# Side-chain replacements in a nanobody directed at ribosomal protein uS8

The target is uS8, a protein of the small ribosomal subunit of the archaeon Saccharolobus islandicus. The site considered here comprises one face of a helix, the neighbouring strands and their adjoining loops.

Target sequence: MVFVNPLANALTSIYNNEMRRNKQAIIMPASKLVINVLRVMQKEGYVGEFEYIDDGRWGKITVQLLGRVNKCGPITPRYPLSYRQMIALPDYIRRYLPSKEIGIIIVSTSKGVMSHKEAARMRLGGVALGYVY

Starting nanobody: QVQLVESGGALVQPGGSLRLSCAASGFTISTSVMRWYRQAPGKEREWVAGIIVRFDITSYEDSVEGRFTISRDDARNTVYLQMNSLKPEDTAVYYCTKSKGYFGRNPANQYWGQGTQVTVSS

Predicted structure:
Amino acid sequence: MVFVNPLANALTSIYNNEMRRNKQAIIMPASKLVINVLRVMQKEGYVGEFEYIDDGRWGKITVQLLGRVNKCGPITPRYPLSYRQMIALPDYIRRYLPSKEIGIIIVSTSKGVMSHKEAARMRLGGVALGYVY
Amino acid sequence: QVQLVESGGALVQPGGSLRLSCAASGFTISTSVMRWYRQAPGKEREWVAGIIVRFDITSYEDSVEGRFTISRDDARNTVYLQMNSLKPEDTAVYYCTKSKGYFGRNPANQYWGQGTQVTVSS
């Protein structure tokens, strides 16, 4: 099976399973990017434990759901953000979040995948990948 | 048949270093999730470190992060745990595991090695 946008598929699966109040989501395919996004979501308390499973193919990930995701999804296109924009999100990014105090933008930086708040603290620019609140 | 053989455990002084090795056979580590656990006397086994080998993604228990490093040598089918700045509370039997490809860090979902004793005392 060929997946065009593994991150979008992963975030859609999490959102749909949260809305159905399921206790887990199964994500396929596994990828380094998806795993790193899940680490950020876990660190921020949105999801529980997750595990990579070798299925002899593209791999999959099981994710424990905590009922703490109101919405999540990819950001398309993957807009570049300067470190100053991590501090004060531009309008075309801020619109993904319900307020400036709620939720996070998940970003890719030279130091890895992290929340926009952590990128700001580390004075890093990067690209926007997705959002969760 | 999955086999895991740990080696490198020793008696060391506080502040010292050790490298543990885990030679794997019966499977290829390159597509596996490999972990280290430890069991101190009178305590339950606890997770120490893990690596998703395919993606080179590592993770560590808080008390060892910055001091321990998990790594691998795919050509030798071997996983390592480099332990620096050792403390007496690191004294334990250290176990290498391979995930059964089923649910997380739960000890029941691992194939276990025999363990290697690490003792840190002055």
């Amino acid at each position: 099976m060929v997946f065009v946008n593994p991150l979008a598929n992963a975030l859609t699966s999490i959102y749909n399973n949260e809305m159905r109040r399921n206790k887990q989501a199964i994500i396929m395919p596994a990828s380094k990017l998806v795993i790193n996004v899940l680490r950020v979501m876990q660190k921020e308390g949105y999801v529980g434990e997750f595990e990579y499973i070798d299925d002899g193919r593209w791999g999959k990930i099981t994710v424990q759901l905590l009922g703490r995701v109101n919405k999540c999804g990819p950001i398309t296109p993957r807009y570049p953000l300067s470190y100053r924009q991590m501090i004060a999100l531009p309008d075309y990014i801020r619109r993904y979040l319900p307020s400036k105090e709620i939720g996070i933008i998940i970003v890719s930086t030279s130091k890895g995948v992290m929340s926009h708040k952590e990128a700001a603290r580390m004075r890093l620019g990067g690209v926007a990948l997705g959002y969760v609140y | 048949q999955v086999q895991l053989v740990e080696s490198g455990g020793a008696l060391v002084q506080p502040g010292g270093s050790l490298r543990l090795s885990c030679a794997a056979s019966g499977f290829t580590i390159s597509t596996s999730v490999m972990r280290w656990y430890r069991q101190a006397p009178g305590k339950e086994r606890e997770w120490v470190a893990g690596i998703i080998v395919r993606f080179d993604i590592t993770s560590y228990e808080d008390s060892v992060e910055g001091r321990f490093t998990i790594s691998r040598d795919d050509a030798r089918n071997t996983v390592y745990l480099q332990m620096n700045s050792l403390k007496p509370e690191d004294t334990a039997v250290y176990y290498c595991t391979k995930s059964k490809g089923y649910f997380g860090r739960n000890p029941a979902n691992q194939y276990w090695g025999q363990g290697t004793q690490v003792t840190v005392s002055s």

All structures and binding outcomes here come from computation, not experiment. Residues are numbered sequentially along each chain, without an antibody numbering scheme.

In the starting model, the nanobody's second complementarity-determining region (CDR2) lies against the target's helix and Tyr52, while CDR1 reaches target Glu51, Tyr52 and Asp54. CDR3 adds a backbone hydrogen bond to Glu51. Each mutant is compared with its parent, the best design up to that point.

## 1. I57W and Y102K

In CDR2, Ile57 rests against Lys32, Ile35 and Arg39 of the target helix, whereas Tyr102 in CDR3 has no persistent target contact. The double mutant is predicted to bind better and becomes the parent.

Trp57 covers target Ile35, Arg39 and Phe50 and hydrogen-bonds to Asn36, while Lys102 only grazes Glu51. Binder Phe103 also gains contact with target Thr62 and Val63. An indole, with its broad face and NH donor, plausibly suits this partly polar surface, but the comparison cannot divide credit between the replacements.

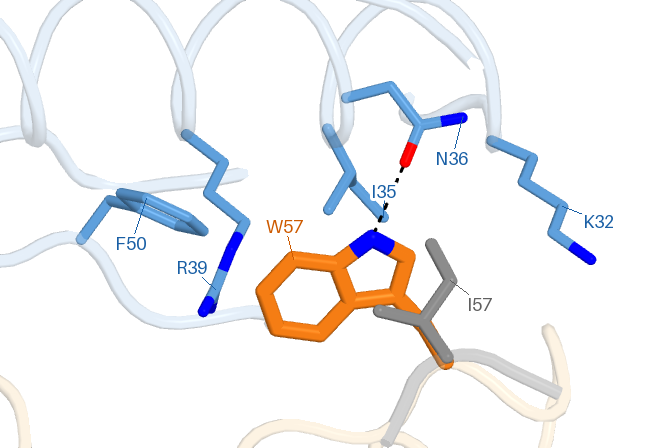
I57W beside target Lys32, Ile35, Asn36, Arg39 and Phe50, with the old side chain gray, the new one orange and target residues blue. In every panel, a dashed line is a polar contact in that particular model; a bond that most other predictions lack is treated as absent in the text.

## 2. W57I

This reversion keeps Lys102 but removes the tryptophan that meets target Ile35, Asn36, Arg39 and Phe50. The mutant scores below the parent. Isoleucine reaches only Lys32 and Ile35, and although binder Phe103 picks up target Glu49, the result suggests that the indole's reach and hydrogen bond matter in their own right.

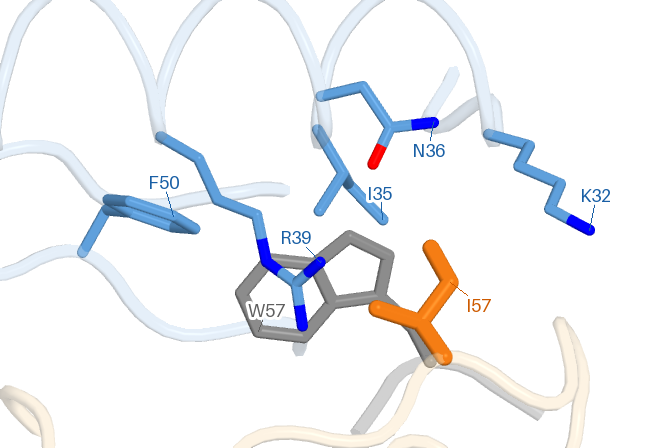
W57I with target Lys32, Ile35, Asn36, Arg39 and Phe50.

## 3. G104D

Gly104 in CDR3 skims the target strand at Glu49, Phe50 and Glu51. Aspartate here is predicted to weaken binding greatly. The complex cannot be modelled with confidence, so no contacts explain the loss, though the loop may depend on glycine's small size or flexibility.

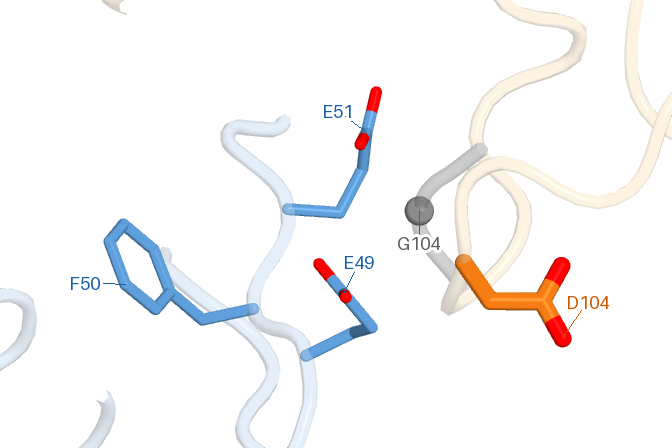
G104D beside target Glu49, Phe50 and Glu51.

## 4. G104R

The same glycine, close to the target's acidic Glu49 and Glu51, now becomes a positively charged arginine. This mutant scores far below the parent. Arg104 merely brushes the glutamates, and binder Thr31, Ile52 and Ser99 lose their respective contacts with target Asp54, Ile35 and Glu51. Since both charges fare badly, limited space or backbone geometry is a likelier cause than electrostatics.

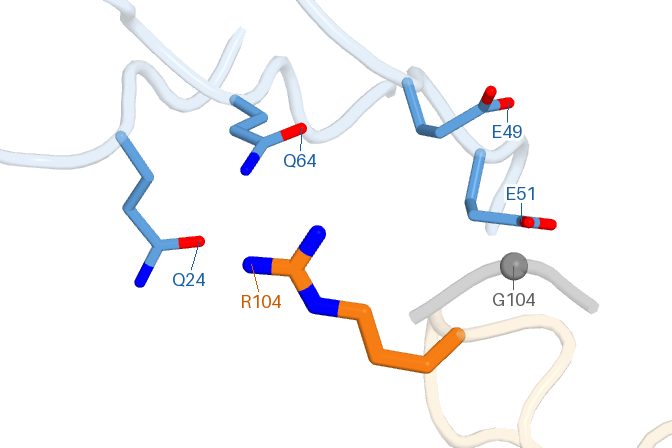
G104R, with the old binder laid onto the new pose, near target Gln24, Glu49, Glu51 and Gln64.

## 5. R35K and R54P

Arg35 in CDR1 forms a salt bridge with target Glu51, and Arg54 in CDR2 both lies against and hydrogen-bonds to target Tyr52. With both replaced, the nanobody is predicted to bind more weakly.

Lys35 preserves the bridge, and binder Thr31 gains a hydrogen bond to target Asp54, but Pro54 meets Tyr52 without one. That missing bond, proline's rigidity or lysine's different geometry could each be responsible.

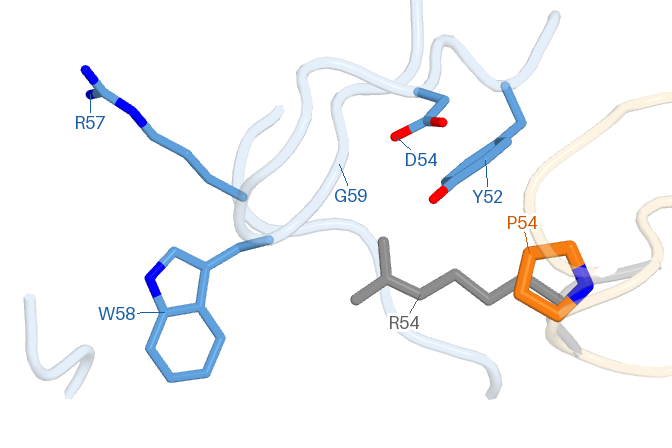
R54P with target Tyr52, Asp54, Arg57, Trp58 and Gly59.

## 6. K102L

Binder Lys102, in marginal contact with target Glu51, gives way to leucine. The replacement is predicted to weaken binding. Leu102 makes equally faint contact, so the contacts do not explain the difference, though a positive charge may help at a distance from this acidic strand.

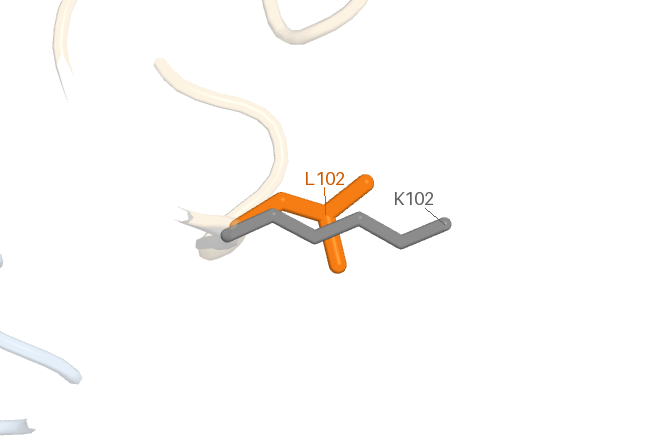
K102L, with no target residue close enough to be drawn.

## 7. R54V

Valine replaces binder Arg54, the hydrogen-bonding partner of target Tyr52. The mutant is predicted to bind worse. Like proline, valine stays against the tyrosine but cannot form the side-chain hydrogen bond, which suggests that this position benefits from a long, polar residue.

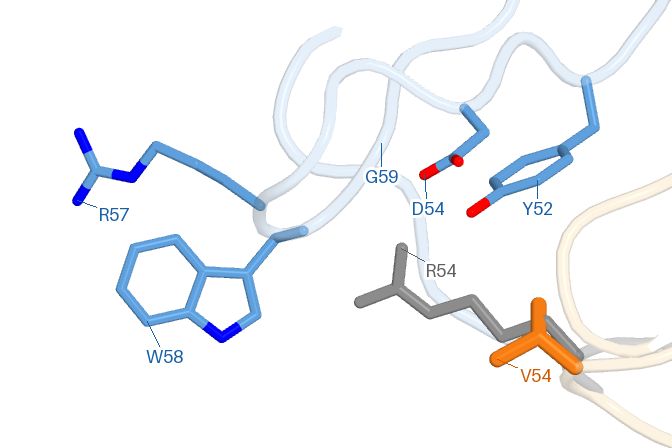
R54V with target Tyr52, Asp54, Arg57, Trp58 and Gly59.

## 8. W57I and K102L

This mutant removes both Trp57, which engages the target helix and Phe50, and Lys102, which sits near target Glu51. It is predicted to bind much more weakly. Ile57 contacts target Lys32, Ile35 and Arg39 but not Asn36 or Phe50, Leu102 still grazes Glu51, and binder Phe103 gains Glu49. The penalties seen separately appear to accumulate.

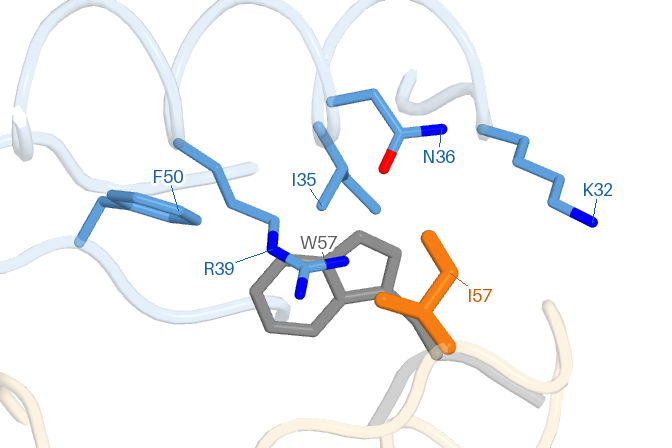
W57I in the double mutant, with target Lys32, Ile35, Asn36, Arg39 and Phe50.

## 9. S59E

Ser59 in CDR2 only just reaches Arg39 on the target helix. With glutamate in its place, the mutant is predicted to bind more tightly, and it becomes the parent. Glu59 forms a salt bridge with Arg39, probably because it supplies the length and charge that serine lacks. Binder Arg105 also comes near Arg39, a potentially repulsive approach that does not cancel the gain.

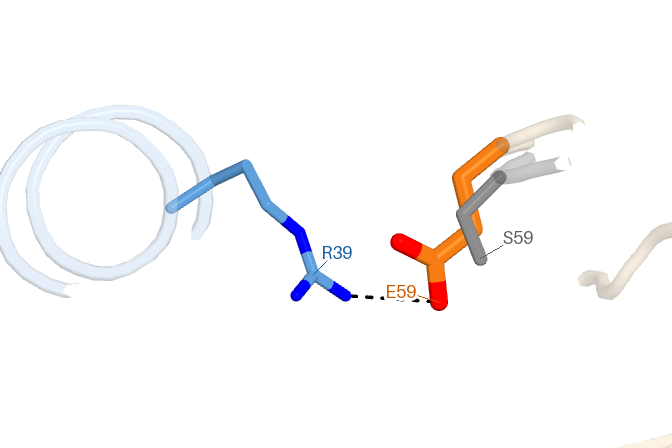
S59E beside target Arg39.

## 10. I52L

Binder Ile52, in CDR2, nestles against target Ile35 and Tyr52. Its isomer leucine scores below the parent. Leu52 keeps Tyr52 but loses Ile35, and binder Trp57 slips off target Arg39. With hydrophobicity nearly unchanged, the branching of the side chain seems to determine the fit.

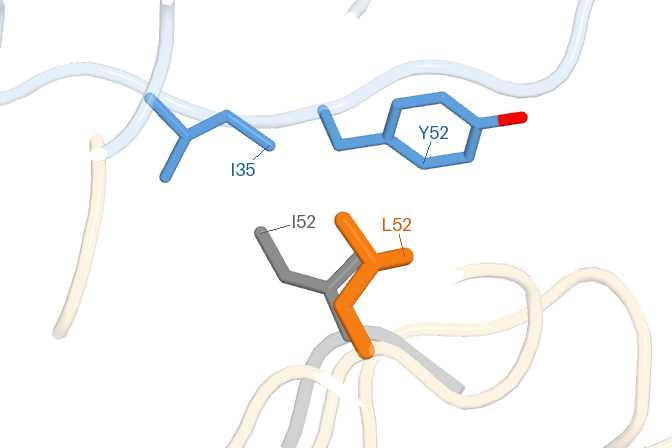
I52L with target Ile35 and Tyr52.

## 11. W57V

In the current parent, Trp57 lies across target Lys32, Ile35 and Arg39 and hydrogen-bonds to Asn36. Valine is predicted to weaken binding. It retains only Lys32, apparently being too short to span the helix face. Binder Glu59 settles against target Arg39 and binder Arg105 moves away from it, but these shifts do not compensate.

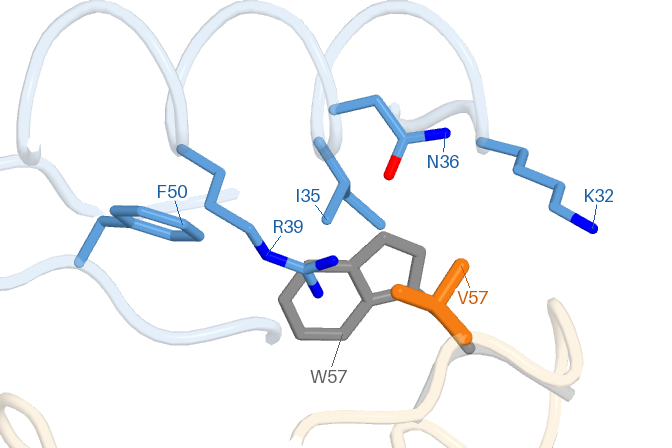
W57V with target Lys32, Ile35, Asn36, Arg39 and Phe50.

## 12. R35H

Histidine replaces binder Arg35, the salt-bridge partner of target Glu51. The mutant is predicted to bind far worse. His35 makes no lasting contact, and binder Phe103 loses target Gln24, Thr62 and Val63. Shorter and mostly uncharged, histidine probably cannot sustain a bridge that also helps position CDR3.

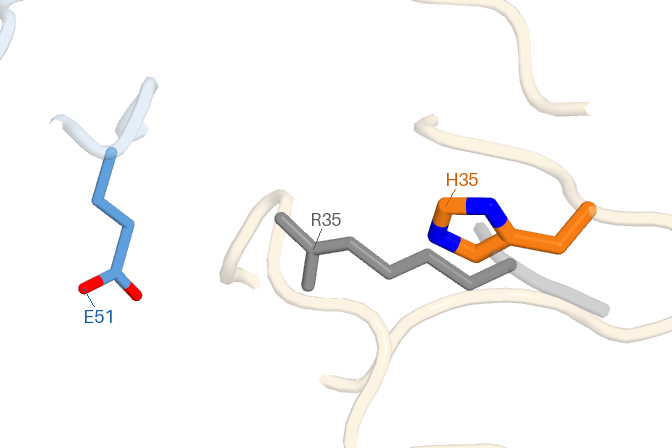
R35H beside target Glu51.

## 13. I52Y

Binder Ile52, in contact with target Ile35 and Tyr52, is enlarged to tyrosine. The result scores far below the parent. The new ring keeps both partners, and binder Gly104 gains a backbone hydrogen bond with target Phe50, but Trp57 loses its bond to target Asn36. As with leucine, a different shape here seems to disturb the nearby tryptophan.

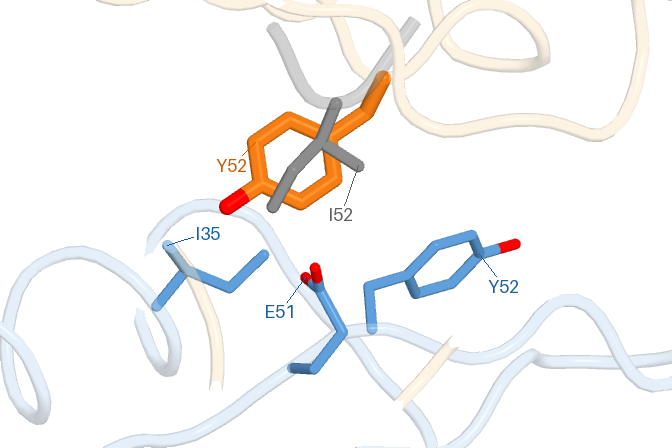
Binder I52Y with target Ile35, Glu51 and Tyr52.

## 14. Q110L

Gln110, late in CDR3, has no consistent contact with the target. The leucine mutant scores above the parent and takes its place.

Leu110 also stays off the target. Binder Phe103 gains target Phe50 while losing Gln24, and binder Arg105 leaves target Arg39 to lie against Glu49. The salt bridge from binder Glu59 to Arg39 disappears. An indirect effect on the shape of CDR3 is plausible, although the contacts do not establish one.

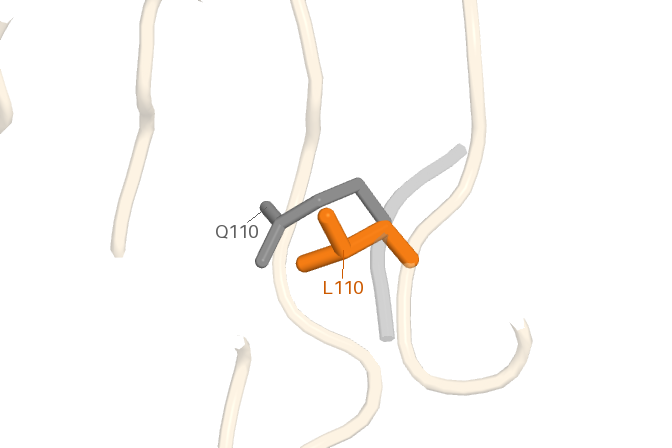
Q110L, with no target residue near enough to be drawn.

## 15. W57I

Isoleucine again replaces Trp57, which in the Leu110 parent meets target Ile35, Asn36, Arg39 and Phe50. The mutant is predicted to bind more weakly. Ile57 touches Lys32, Ile35 and Arg39, so losing Phe50 and the Asn36 hydrogen bond remains the likely cost.

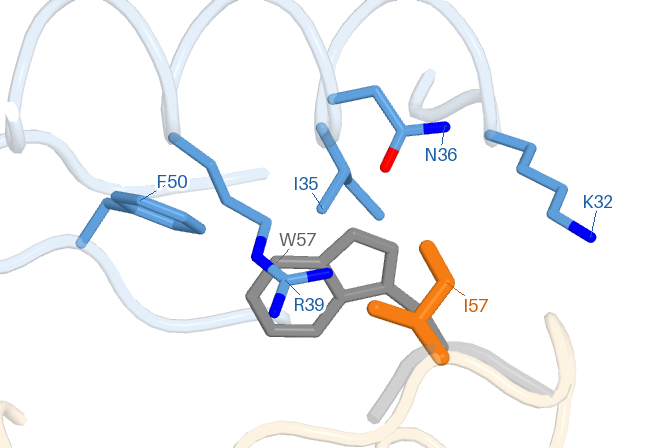
W57I with target Lys32, Ile35, Asn36, Arg39 and Phe50.

## 16. E59S and F103D

Binder Glu59 now only brushes target Arg39 and Gln42, while Phe103 in CDR3 lies on target Glu49, Phe50, Thr62, Val63 and Gln64. Together, the replacements are predicted to weaken binding sharply.

Ser59 is out of regular contact, and Asp103 sits against the like-charged target Glu51. Binder Arg54 trades its hydrogen bond with target Tyr52 for one to the Trp58 backbone, and binder Thr31 and Ile52 lose target Asp54 and Ile35. New polar links from binder Gly104 to Glu51 and Arg105 to Glu49 do not compensate. Loss of the ring is a plausible cause, but neither replacement is isolated here.

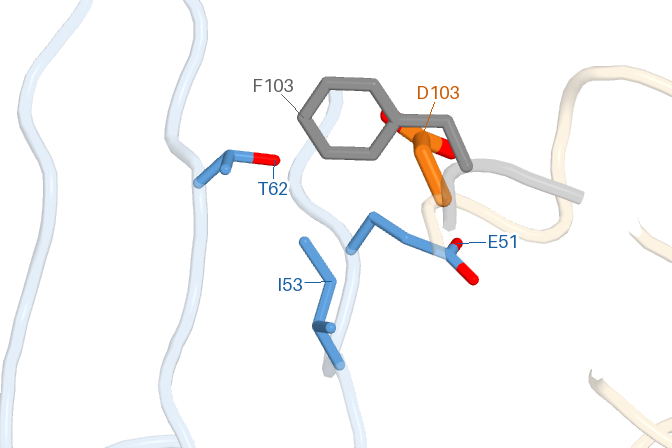
F103D, with the old binder laid onto the new pose, near target Glu51, Ile53 and Thr62.

## 17. F103Q

Phe103 alone, spread across the target strands, is changed to neutral glutamine. The mutant scores far below the parent. Gln103 rests on target Glu51 instead, and binder Thr31, Ile52 and Trp57 lose target Asp54, Ile35 and Phe50, respectively. Binder Glu59 regains its bridge to Arg39, and Gly104 its backbone bond to Glu51. Because no charge is introduced, the missing aromatic surface is the likelier explanation for both position 103 mutants.

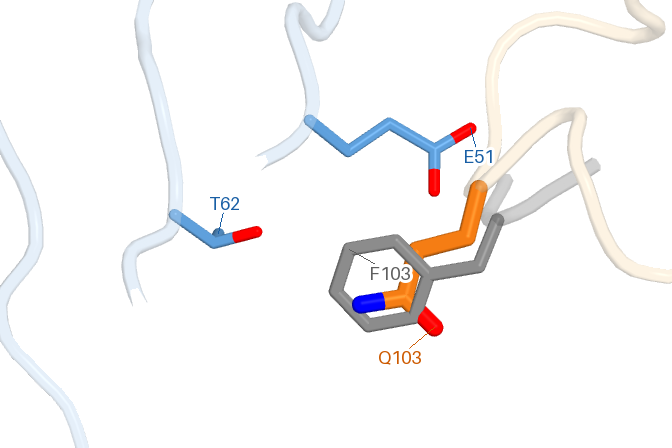
F103Q, with the old binder laid onto the new pose, near target Glu51 and Thr62.

## 18. G101E

Gly101 in CDR3 lightly contacts target Glu51 and Ile53. The glutamate mutant is predicted to bind much worse. Glu101 finds no stable partner, and binder Thr31, Ile52 and Ser99 lose target Asp54, Ile35 and Glu51. Added bulk, reduced flexibility or repulsion from the acidic strand may be displacing the nanobody.

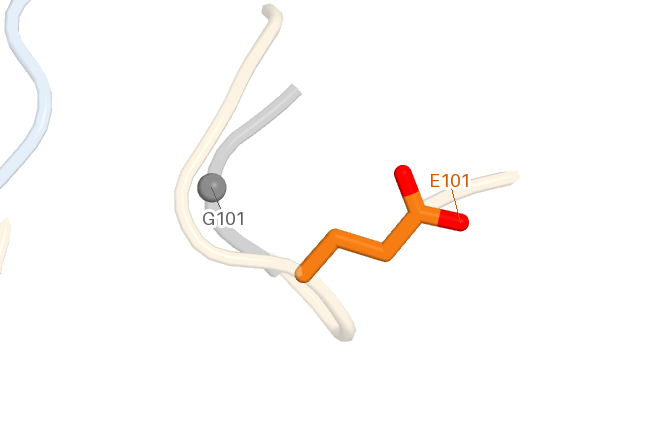
G101E, with no target residue close enough to be drawn.

## The final design and what the target favors

The best design is mutant 14, which carries I57W, S59E, Y102K and Q110L. It is predicted to bind far better than the starting nanobody, and its interface is modelled with confidence.

Final sequence: QVQLVESGGALVQPGGSLRLSCAASGFTISTSVMRWYRQAPGKEREWVAGIIVRFDWTEYEDSVEGRFTISRDDARNTVYLQMNSLKPEDTAVYYCTKSKGKFGRNPANLYWGQGTQVTVSS

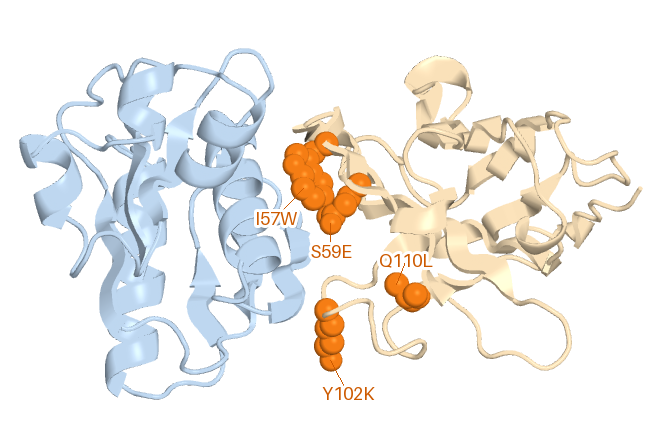
The final complex, with the target pale blue, the binder pale orange and the side chains that differ from the start as orange spheres.

On the helix side, the predictions favor tryptophan at binder position 57, combining broad packing with a hydrogen bond to target Asn36, and isoleucine at 52, fitted against target Ile35 and Tyr52. On the strands, they favor an aromatic ring at binder position 103, a long cation at 35 for target Glu51, and arginine at 54 for target Tyr52. Binder Thr31, Val33, Phe55, Ser99 and Arg105 also contact the target, but their preferences are untested.

Glu59, Lys102 and Leu110 are preferred in the binder for less certain reasons, since none makes a firm contact in the final model. The predictions argue against smaller aliphatic residues at 57, leucine or tyrosine at 52, polar replacements at 103, histidine at 35 and nonpolar residues at 54. They also favor keeping glycine at 101 and 104, where every charged replacement tried brings a large predicted loss.